# A nanobody against a Vibrio anti-anti-sigma factor

The target was an anti-anti-sigma factor from Vibrio, or possibly one domain of it: MDCVLNESLDISTVLESVEVYKSWLEKSESSVVLDASKVQRVDAAGIQALASLMVTAQHNKLSIHLTNPPKVLSEGITILGLQKIFDVID

The starting binder was this nanobody, numbered sequentially rather than by an antibody scheme: QVQLVESGGGLVQSGDSLRLSCTASGRTFNLNNIGWYRQAPGKRRELVADIDLIGFAKYADSVKGRFTISRDNTKDTVYLQMNSLKPEDTAVYYCNAKDFTGEVEYWGKGTQVTVSS

In silico complex, binder last:
Amino acid sequence: MDCVLNESLDISTVLESVEVYKSWLEKSESSVVLDASKVQRVDAAGIQALASLMVTAQHNKLSIHLTNPPKVLSEGITILGLQKIFDVID
Amino acid sequence: QVQLVESGGGLVQSGDSLRLSCTASGRTFNLNNIGWYRQAPGKRRELVADIDLIGFAKYADSVKGRFTISRDNTKDTVYLQMNSLKPEDTAVYYCNAKDFTGEVEYWGKGTQVTVSS
């Protein structure tokens, strides 16, 4: 399953993104690997939606991993205080 | 602070439907899970349904197929559609919200649902 994150993780894309996230969780059997390499723009709404995806996967016993986060995303996660959500998920 | 306000409870007959609403206000941006718990007299409070920010829902086995939870993030409101109500559904229904860690919780004051036979 191809789990490539959108170039924009922000308020302009969040509604579309959450539908895609739900689809990924419904199709996954054991693990989800998120590729963040194309992410160029973030805001709090986009990062919080991504955090909800991470938490929900964990609650449903899925192994979920964020790979290739660019600086704009990793700094945004830190600014919002959400590092534990992304760091503790294998 | 977050405040949760429930509405939509009432007295109905077995087989009827009700729709509960819960609106969150205040610092709602940290909320991930919003849902419903219920407590009947002499019983423990139990999860009924829960929905997260991305719309992923969970239900208690006793309500699956009869209850539907939905969420409108533009209004910070969660709805519980309760169909085919039974007398055993009689309880106070409480809105509950949790942050992303699950460590911070908020509770509404509750709304009474009574289902007569």

The site was a helical surface, where the target's polar Gln48, Ser52 and Thr56 lay beside its hydrophobic Val18, Tyr21, Leu25 and Leu53. The binder reached it through CDR1 (Phe29, Asn32), CDR2 (Asp52, Leu53, Ile54, Phe56) and CDR3 (Phe100). All structures and binding outcomes here were computed, not measured. Each step modified the incumbent, the best design so far.

## Step 1

The binder received glutamate in place of Asp52, threonine in place of Gly55, leucine in place of Phe56 and tryptophan in place of Phe100. On the target, Asp52 had hydrogen-bonded to Thr56, Gly55 had grazed Lys22, Phe56 had contacted Leu25, Glu26 and Thr56, and Phe100 had covered Gln48, Ala51 and Ser52.

With these swaps, predicted engagement was worse than the incumbent's. No reliable pose emerged, so no single swap could be blamed.

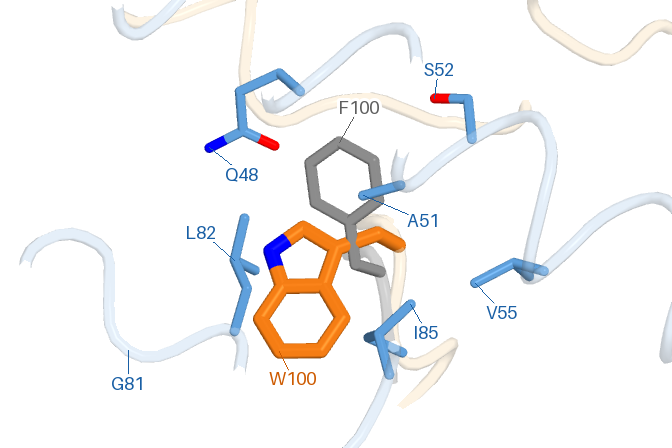
Tryptophan (orange) in place of binder Phe100 (gray), with target residues including Gln48, Ala51 and Ser52 in blue. Throughout, dashed lines are the polar contacts of just the one model drawn; the description keeps to bonds found in a majority of the models.

## Step 2

This step put histidine in place of binder Phe29, serine in place of Asn32, tryptophan in place of Gly55 and glutamine in place of Phe100. Phe29's backbone had hydrogen-bonded to target Gln48, and Asn32 to target Ser52.

Per the model, the swaps probably impaired recognition. The placement was uncertain, though making two hydrophobic positions polar may have cost packing.

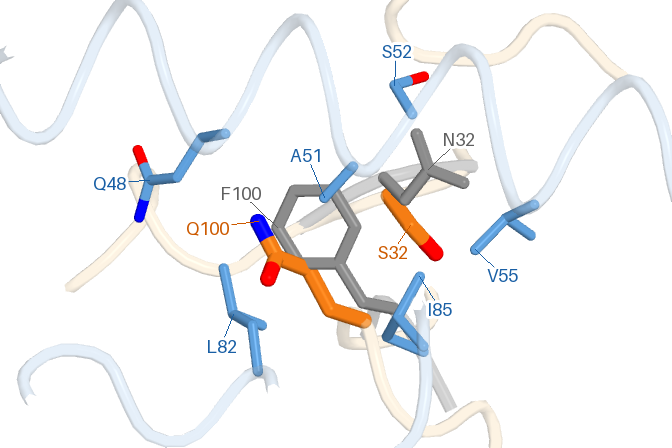
Glutamine in place of binder Phe100 and serine in place of Asn32, overlaid on the earlier pose near target Gln48 and Ser52.

## Step 3

The binder took threonine in place of Asp52, which had packed against and hydrogen-bonded to target Thr56.

Neither variant nor incumbent was the better predicted binder, so the incumbent stayed. Threonine only brushed target Ser52 and Thr56, but the backbone of binder Ile54 gained a hydrogen bond to that serine, perhaps compensating.

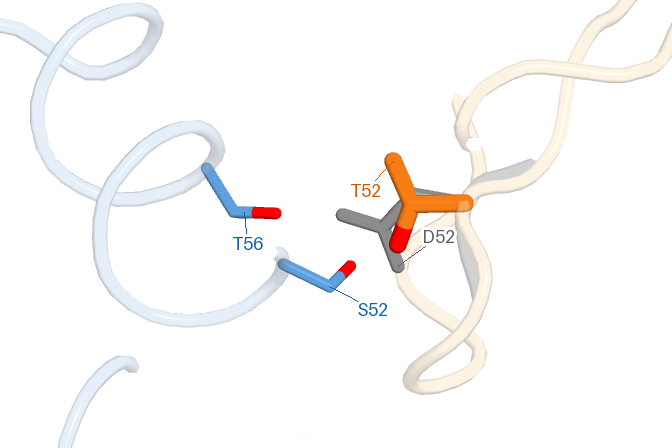
Threonine in place of binder Asp52, beside target Ser52 and Thr56.

## Step 4

Next came tryptophan in place of binder Phe29, whose backbone had bonded to target Gln48.

The variant matched the incumbent in prediction and was not kept. Tryptophan hardly reached Gln48, suggesting that the larger ring found nothing extra to grip.

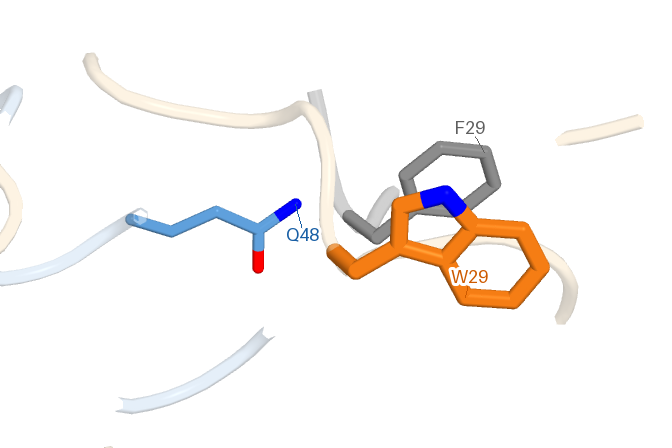
Tryptophan in place of binder Phe29, near target Gln48.

## Step 5

The same binder position, Gln48's backbone partner on CDR1, received alanine in place of Phe29.

The predicted bottom line was essentially unchanged binding, and the incumbent remained. A backbone bond needs no particular side chain, which might explain the tolerance, but this variant's pose was too uncertain to confirm it.

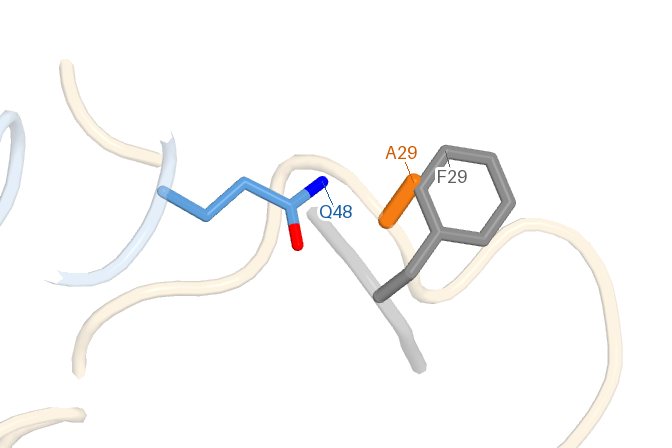
Alanine in place of binder Phe29, near target Gln48.

## Step 6

The binder received lysine in place of Asn32, proline in place of Asp52, arginine in place of Gly55 and isoleucine in place of Phe100. Between them, the originals had touched target Lys22, Gln48, Ala51, Ser52 and Thr56.

The model indicated impaired binding and gave no dependable pose. Long cationic side chains or proline's constrained backbone could have been responsible.

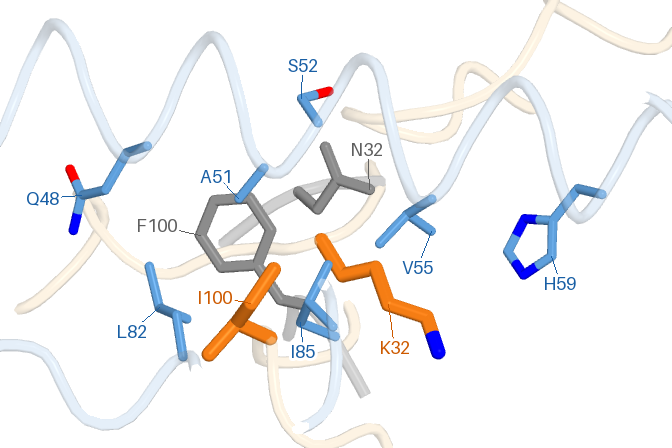
Isoleucine in place of binder Phe100 and lysine in place of Asn32, overlaid on the earlier pose near target Ala51 and Ser52.

## Step 7

This step put tryptophan in place of binder Ile54, which had nestled among target Val18, Tyr21, Ser52, Leu53 and Thr56.

With tryptophan there, predicted engagement was worse than the incumbent's. No trustworthy pose resulted; the rigid double ring was probably too bulky for this hollow.

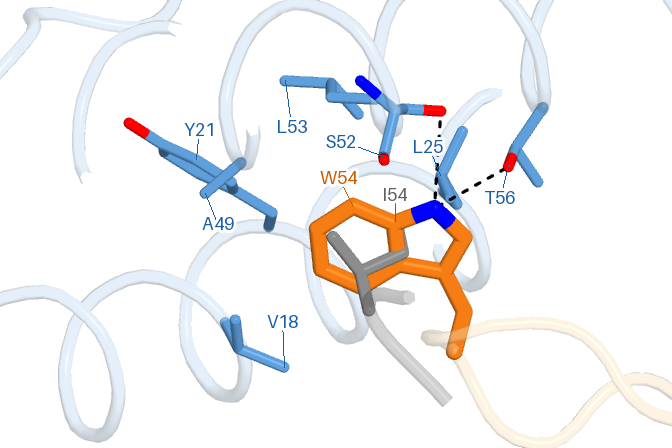
Tryptophan in place of binder Ile54, among target Val18, Tyr21 and Leu53.

## Step 8

The binder took threonine in place of Asn32, leucine in place of Asp52, asparagine in place of Leu53 and threonine in place of Phe56. Leu53 had rested on target Gln48 and Ser52, while the others had contacted target Leu25, Glu26, Ser52 and Thr56.

Per the model, recognition probably suffered. The pose was unresolved, but CDR2 had given up a hydrogen-bonding carboxylate and two hydrophobic side chains.

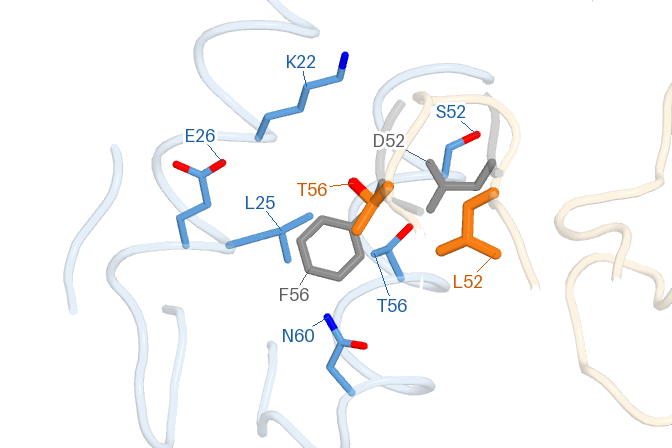
Threonine in place of binder Phe56 and leucine in place of Asp52, near target Leu25 and Thr56.

## Step 9

The binder's CDR2 received tyrosine in place of Asp52, proline in place of Leu53, threonine in place of Gly55 and isoleucine in place of Phe56. The originals had spanned the target from Gln48 and Ser52 to Leu25 and Glu26.

Of the two designs, the incumbent was the better predicted binder. The variant could not be placed reliably; adding proline and removing glycine may have distorted the loop.

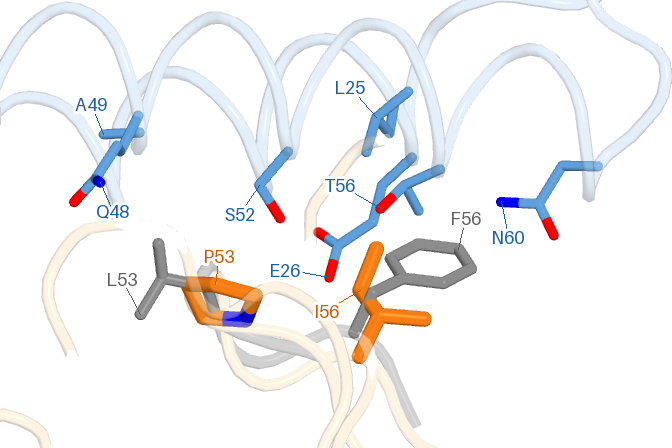
Isoleucine in place of binder Phe56 and proline in place of Leu53, near target Leu25, Gln48 and Ser52.

## Step 10

This step put tryptophan in place of binder Phe56, leucine in place of Phe100 and alanine in place of Val104. Phe56 had lain on target Leu25, Glu26 and Thr56, and Phe100 on target Gln48, Ala51 and Ser52; Val104 had made no lasting contact.

The variant outperformed the incumbent in prediction and replaced it. Trp56 packed against target Leu25, Thr56 and Asn60, Leu100 met target Ala51, Val55 and Ile85, and Ala104 stayed clear. Some packing by binder Asn32 and Asp52 was lost. A broader ring and a better aliphatic match plausibly helped, though neither was tested alone.

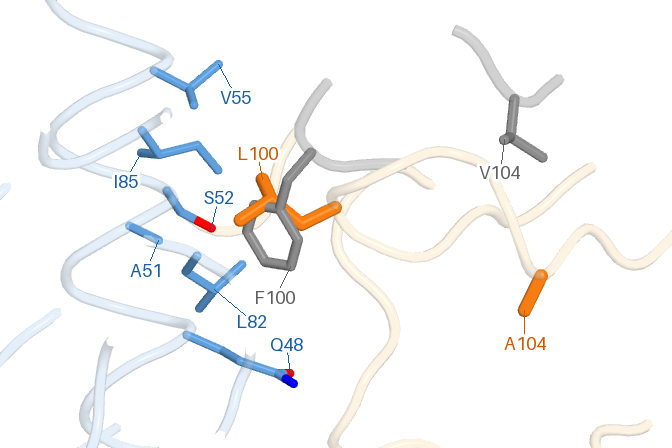
Leucine in place of binder Phe100, from the variant with alanine in place of Val104, near target Ala51, Val55 and Ile85.

## Step 11

The binder took methionine in place of Ile54, which by then touched target Tyr21, Lys22, Ser52, Leu53 and Thr56.

The predicted bottom line was improved binding, making this the incumbent. Methionine kept those partners and added target Val18 and Leu25, although binder Trp56 lost Leu25. A slender, flexible chain could presumably follow the hollow where tryptophan could not.

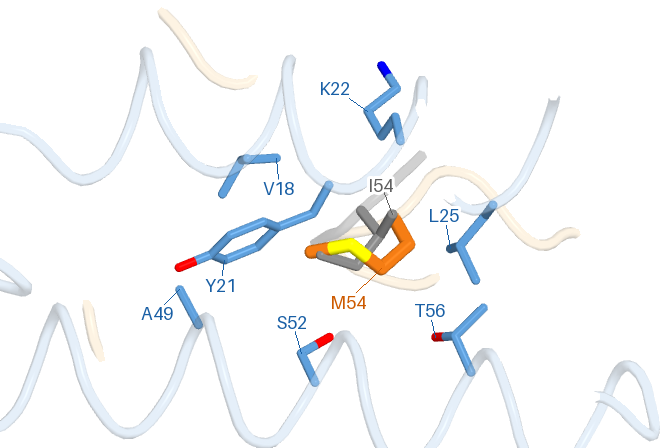
Methionine in place of binder Ile54, among target Val18, Tyr21 and Leu25.

## Step 12

The binder received serine in place of Asn30, isoleucine in place of Asn32, tyrosine in place of Met54 and serine in place of Trp56. The asparagines had hydrogen-bonded to target Gln48 and Ser52 respectively, Met54 had filled the hollow, and Trp56 had touched target Asn60.

The model indicated severely impaired binding, with no credible pose. Another aromatic in the hollow was one suspect, alongside the removal of the amides and of Trp56's ring.

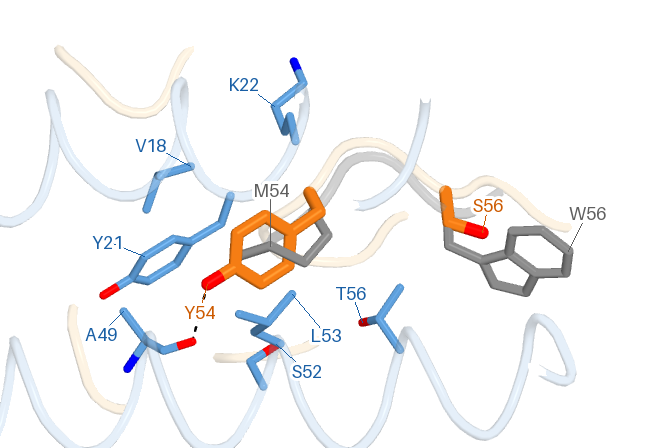
Tyrosine in place of binder Met54 and serine in place of Trp56, near target Val18, Tyr21 and Thr56.

## Step 13

This step put glycine in place of binder Asn30, threonine in place of Asn33 and threonine in place of Asp52. Asn30 and Asp52 had hydrogen-bonded to target Gln48 and Thr56 respectively; Asn33 had no steady partner.

With these swaps, predicted engagement fell below the incumbent's. Both bonds faded to glancing contacts, and binder Leu100 left target Val55 and Ile85. Together these losses perhaps outweighed binder Phe29's new packing on target Val14 and Leu15.

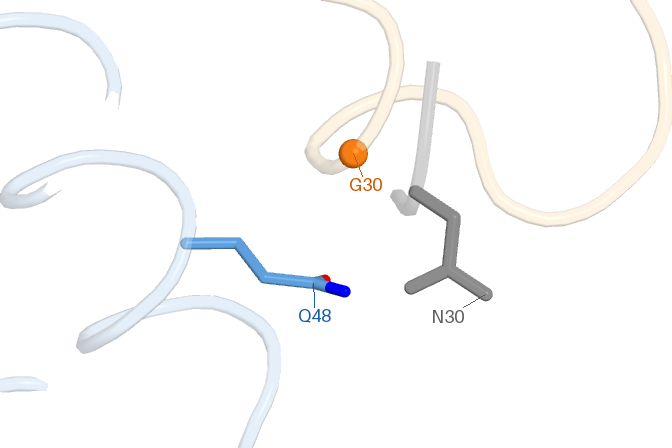
Glycine in place of binder Asn30, near target Gln48.

## Step 14

The binder took leucine in place of Asn30, isoleucine in place of Leu31, isoleucine in place of Met54 and leucine in place of Gly55. Asn30 had bonded to target Gln48 and Met54 had occupied the hollow, while Leu31 and Gly55 lacked steady contacts.

Per the model, the swaps probably enhanced recognition, and all were carried forward. Leu30 skimmed target Leu82, and Ile31 stayed clear. Ile54 packed on target Val18, Ala49, Ser52, Leu53 and Thr56, and Leu55 joined it on Val18. Binder Phe29 regained its backbone bond to target Gln48 and reached Leu80. The added hydrophobic packing may have helped, but no swap was isolated.

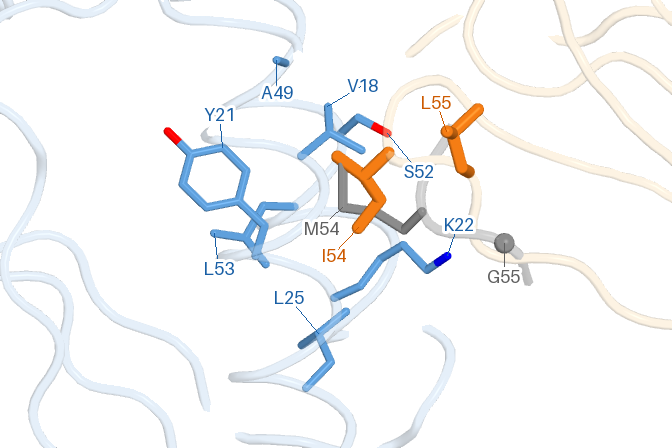
Isoleucine in place of binder Met54 and leucine in place of Gly55, near target Val18 and Ala49.

## Step 15

Next came aspartate in place of binder Asn32, which had packed against and hydrogen-bonded to target Ser52.

Of the two designs, the variant was the better predicted binder and became the incumbent. The contacts were unchanged and so did not explain the gain, although a carboxylate can accept a stronger hydrogen bond from serine than an amide can.

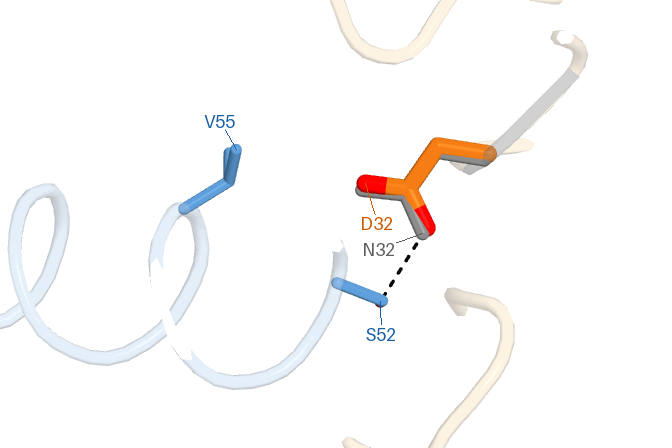
Aspartate in place of binder Asn32, beside target Ser52 and Val55.

## Step 16

The binder received glutamate in place of Asp52, the hydrogen-bond partner of target Thr56.

The variant greatly underperformed the incumbent in prediction and had no reliable pose. The charge was the same, and short threonine had earlier been tolerated without that bond, so the extra length probably crowded the interface.

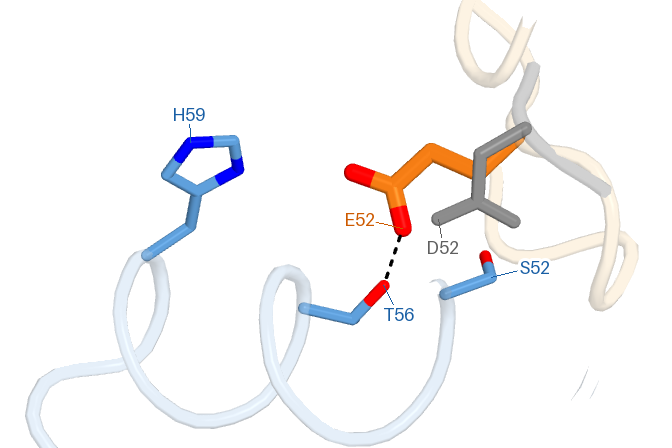
Glutamate in place of binder Asp52, near target Ser52, Thr56 and His59.

## Step 17

This step put tyrosine in place of binder Asp32, isoleucine in place of Leu55 and serine in place of Leu100. On the target, Asp32 had bonded to Ser52, Leu55 had touched Val18, and Leu100 had covered Gln48, Ala51, Ser52 and Leu82.

The predicted bottom line was much poorer binding, with the placement uncertain. Tyrosine may have crowded target Ser52, and serine offered little hydrophobic surface.

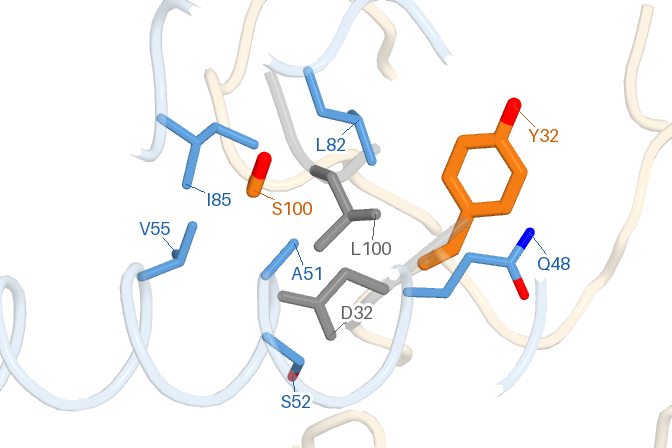
Serine in place of binder Leu100 and tyrosine in place of Asp32, overlaid on the earlier pose near target Ala51, Ser52 and Leu82.

## Step 18

The binder took histidine in place of Leu53, glutamine in place of Ile54, threonine in place of Trp56 and tryptophan in place of Thr101. Leu53 had lain on target Gln48 and Ser52, Ile54 in the hollow, and Trp56 across target Lys22, Leu25, Glu26, Thr56 and Asn60. Thr101 had grazed target Ile85.

The model indicated greatly impaired binding and no dependable pose. Turning CDR2's hydrophobic face polar was a plausible cause.

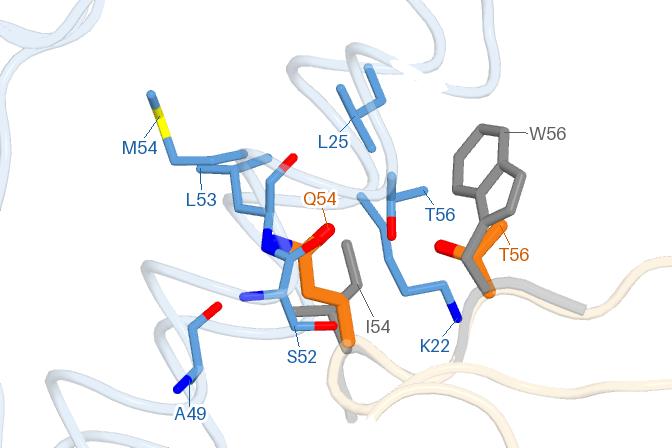
Glutamine in place of binder Ile54 and threonine in place of Trp56, overlaid on the earlier pose near target Leu25, Leu53 and Thr56.

## What the target wants

The best design came from step 15, with a confidently modelled interface and far better predicted binding than the start: QVQLVESGGGLVQSGDSLRLSCTASGRTFLIDNIGWYRQAPGKRRELVADIDLILWAKYADSVKGRFTISRDNTKDTVYLQMNSLKPEDTAVYYCNAKDLTGEAEYWGKGTQVTVSS

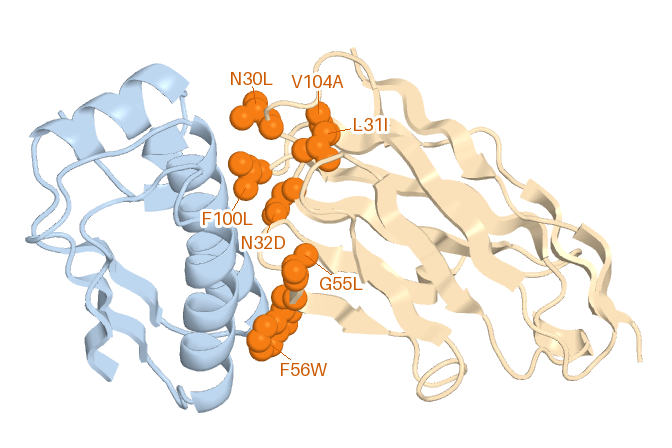
The final complex, with the target pale blue, the binder pale orange and side chains differing from the start as orange spheres.

The predictions favor a hydrophobic CDR2. Binder position 54 suits isoleucine or methionine, seated among target Val18, Leu53 and Thr56. Around it, the best design used leucines at 53 and 55 and tryptophan at 56, with CDR3's Leu100 against target Ala51 and Leu82. The choices at 55, 56 and 100 were supported only in combination.

They also favor short hydrogen-bond acceptors: aspartate at binder 32 for target Ser52, and aspartate at binder 52 for target Thr56, where threonine alone was tolerated. Binder position 29 meets target Gln48 through its backbone and appeared permissive early on.

The clearest things to avoid are tryptophan at binder 54 and glutamate at binder 52, each of which lowered predicted binding alone. Polar replacements at binder 53, 54, 56 and 100 also look unpromising, though they were only tried alongside other swaps.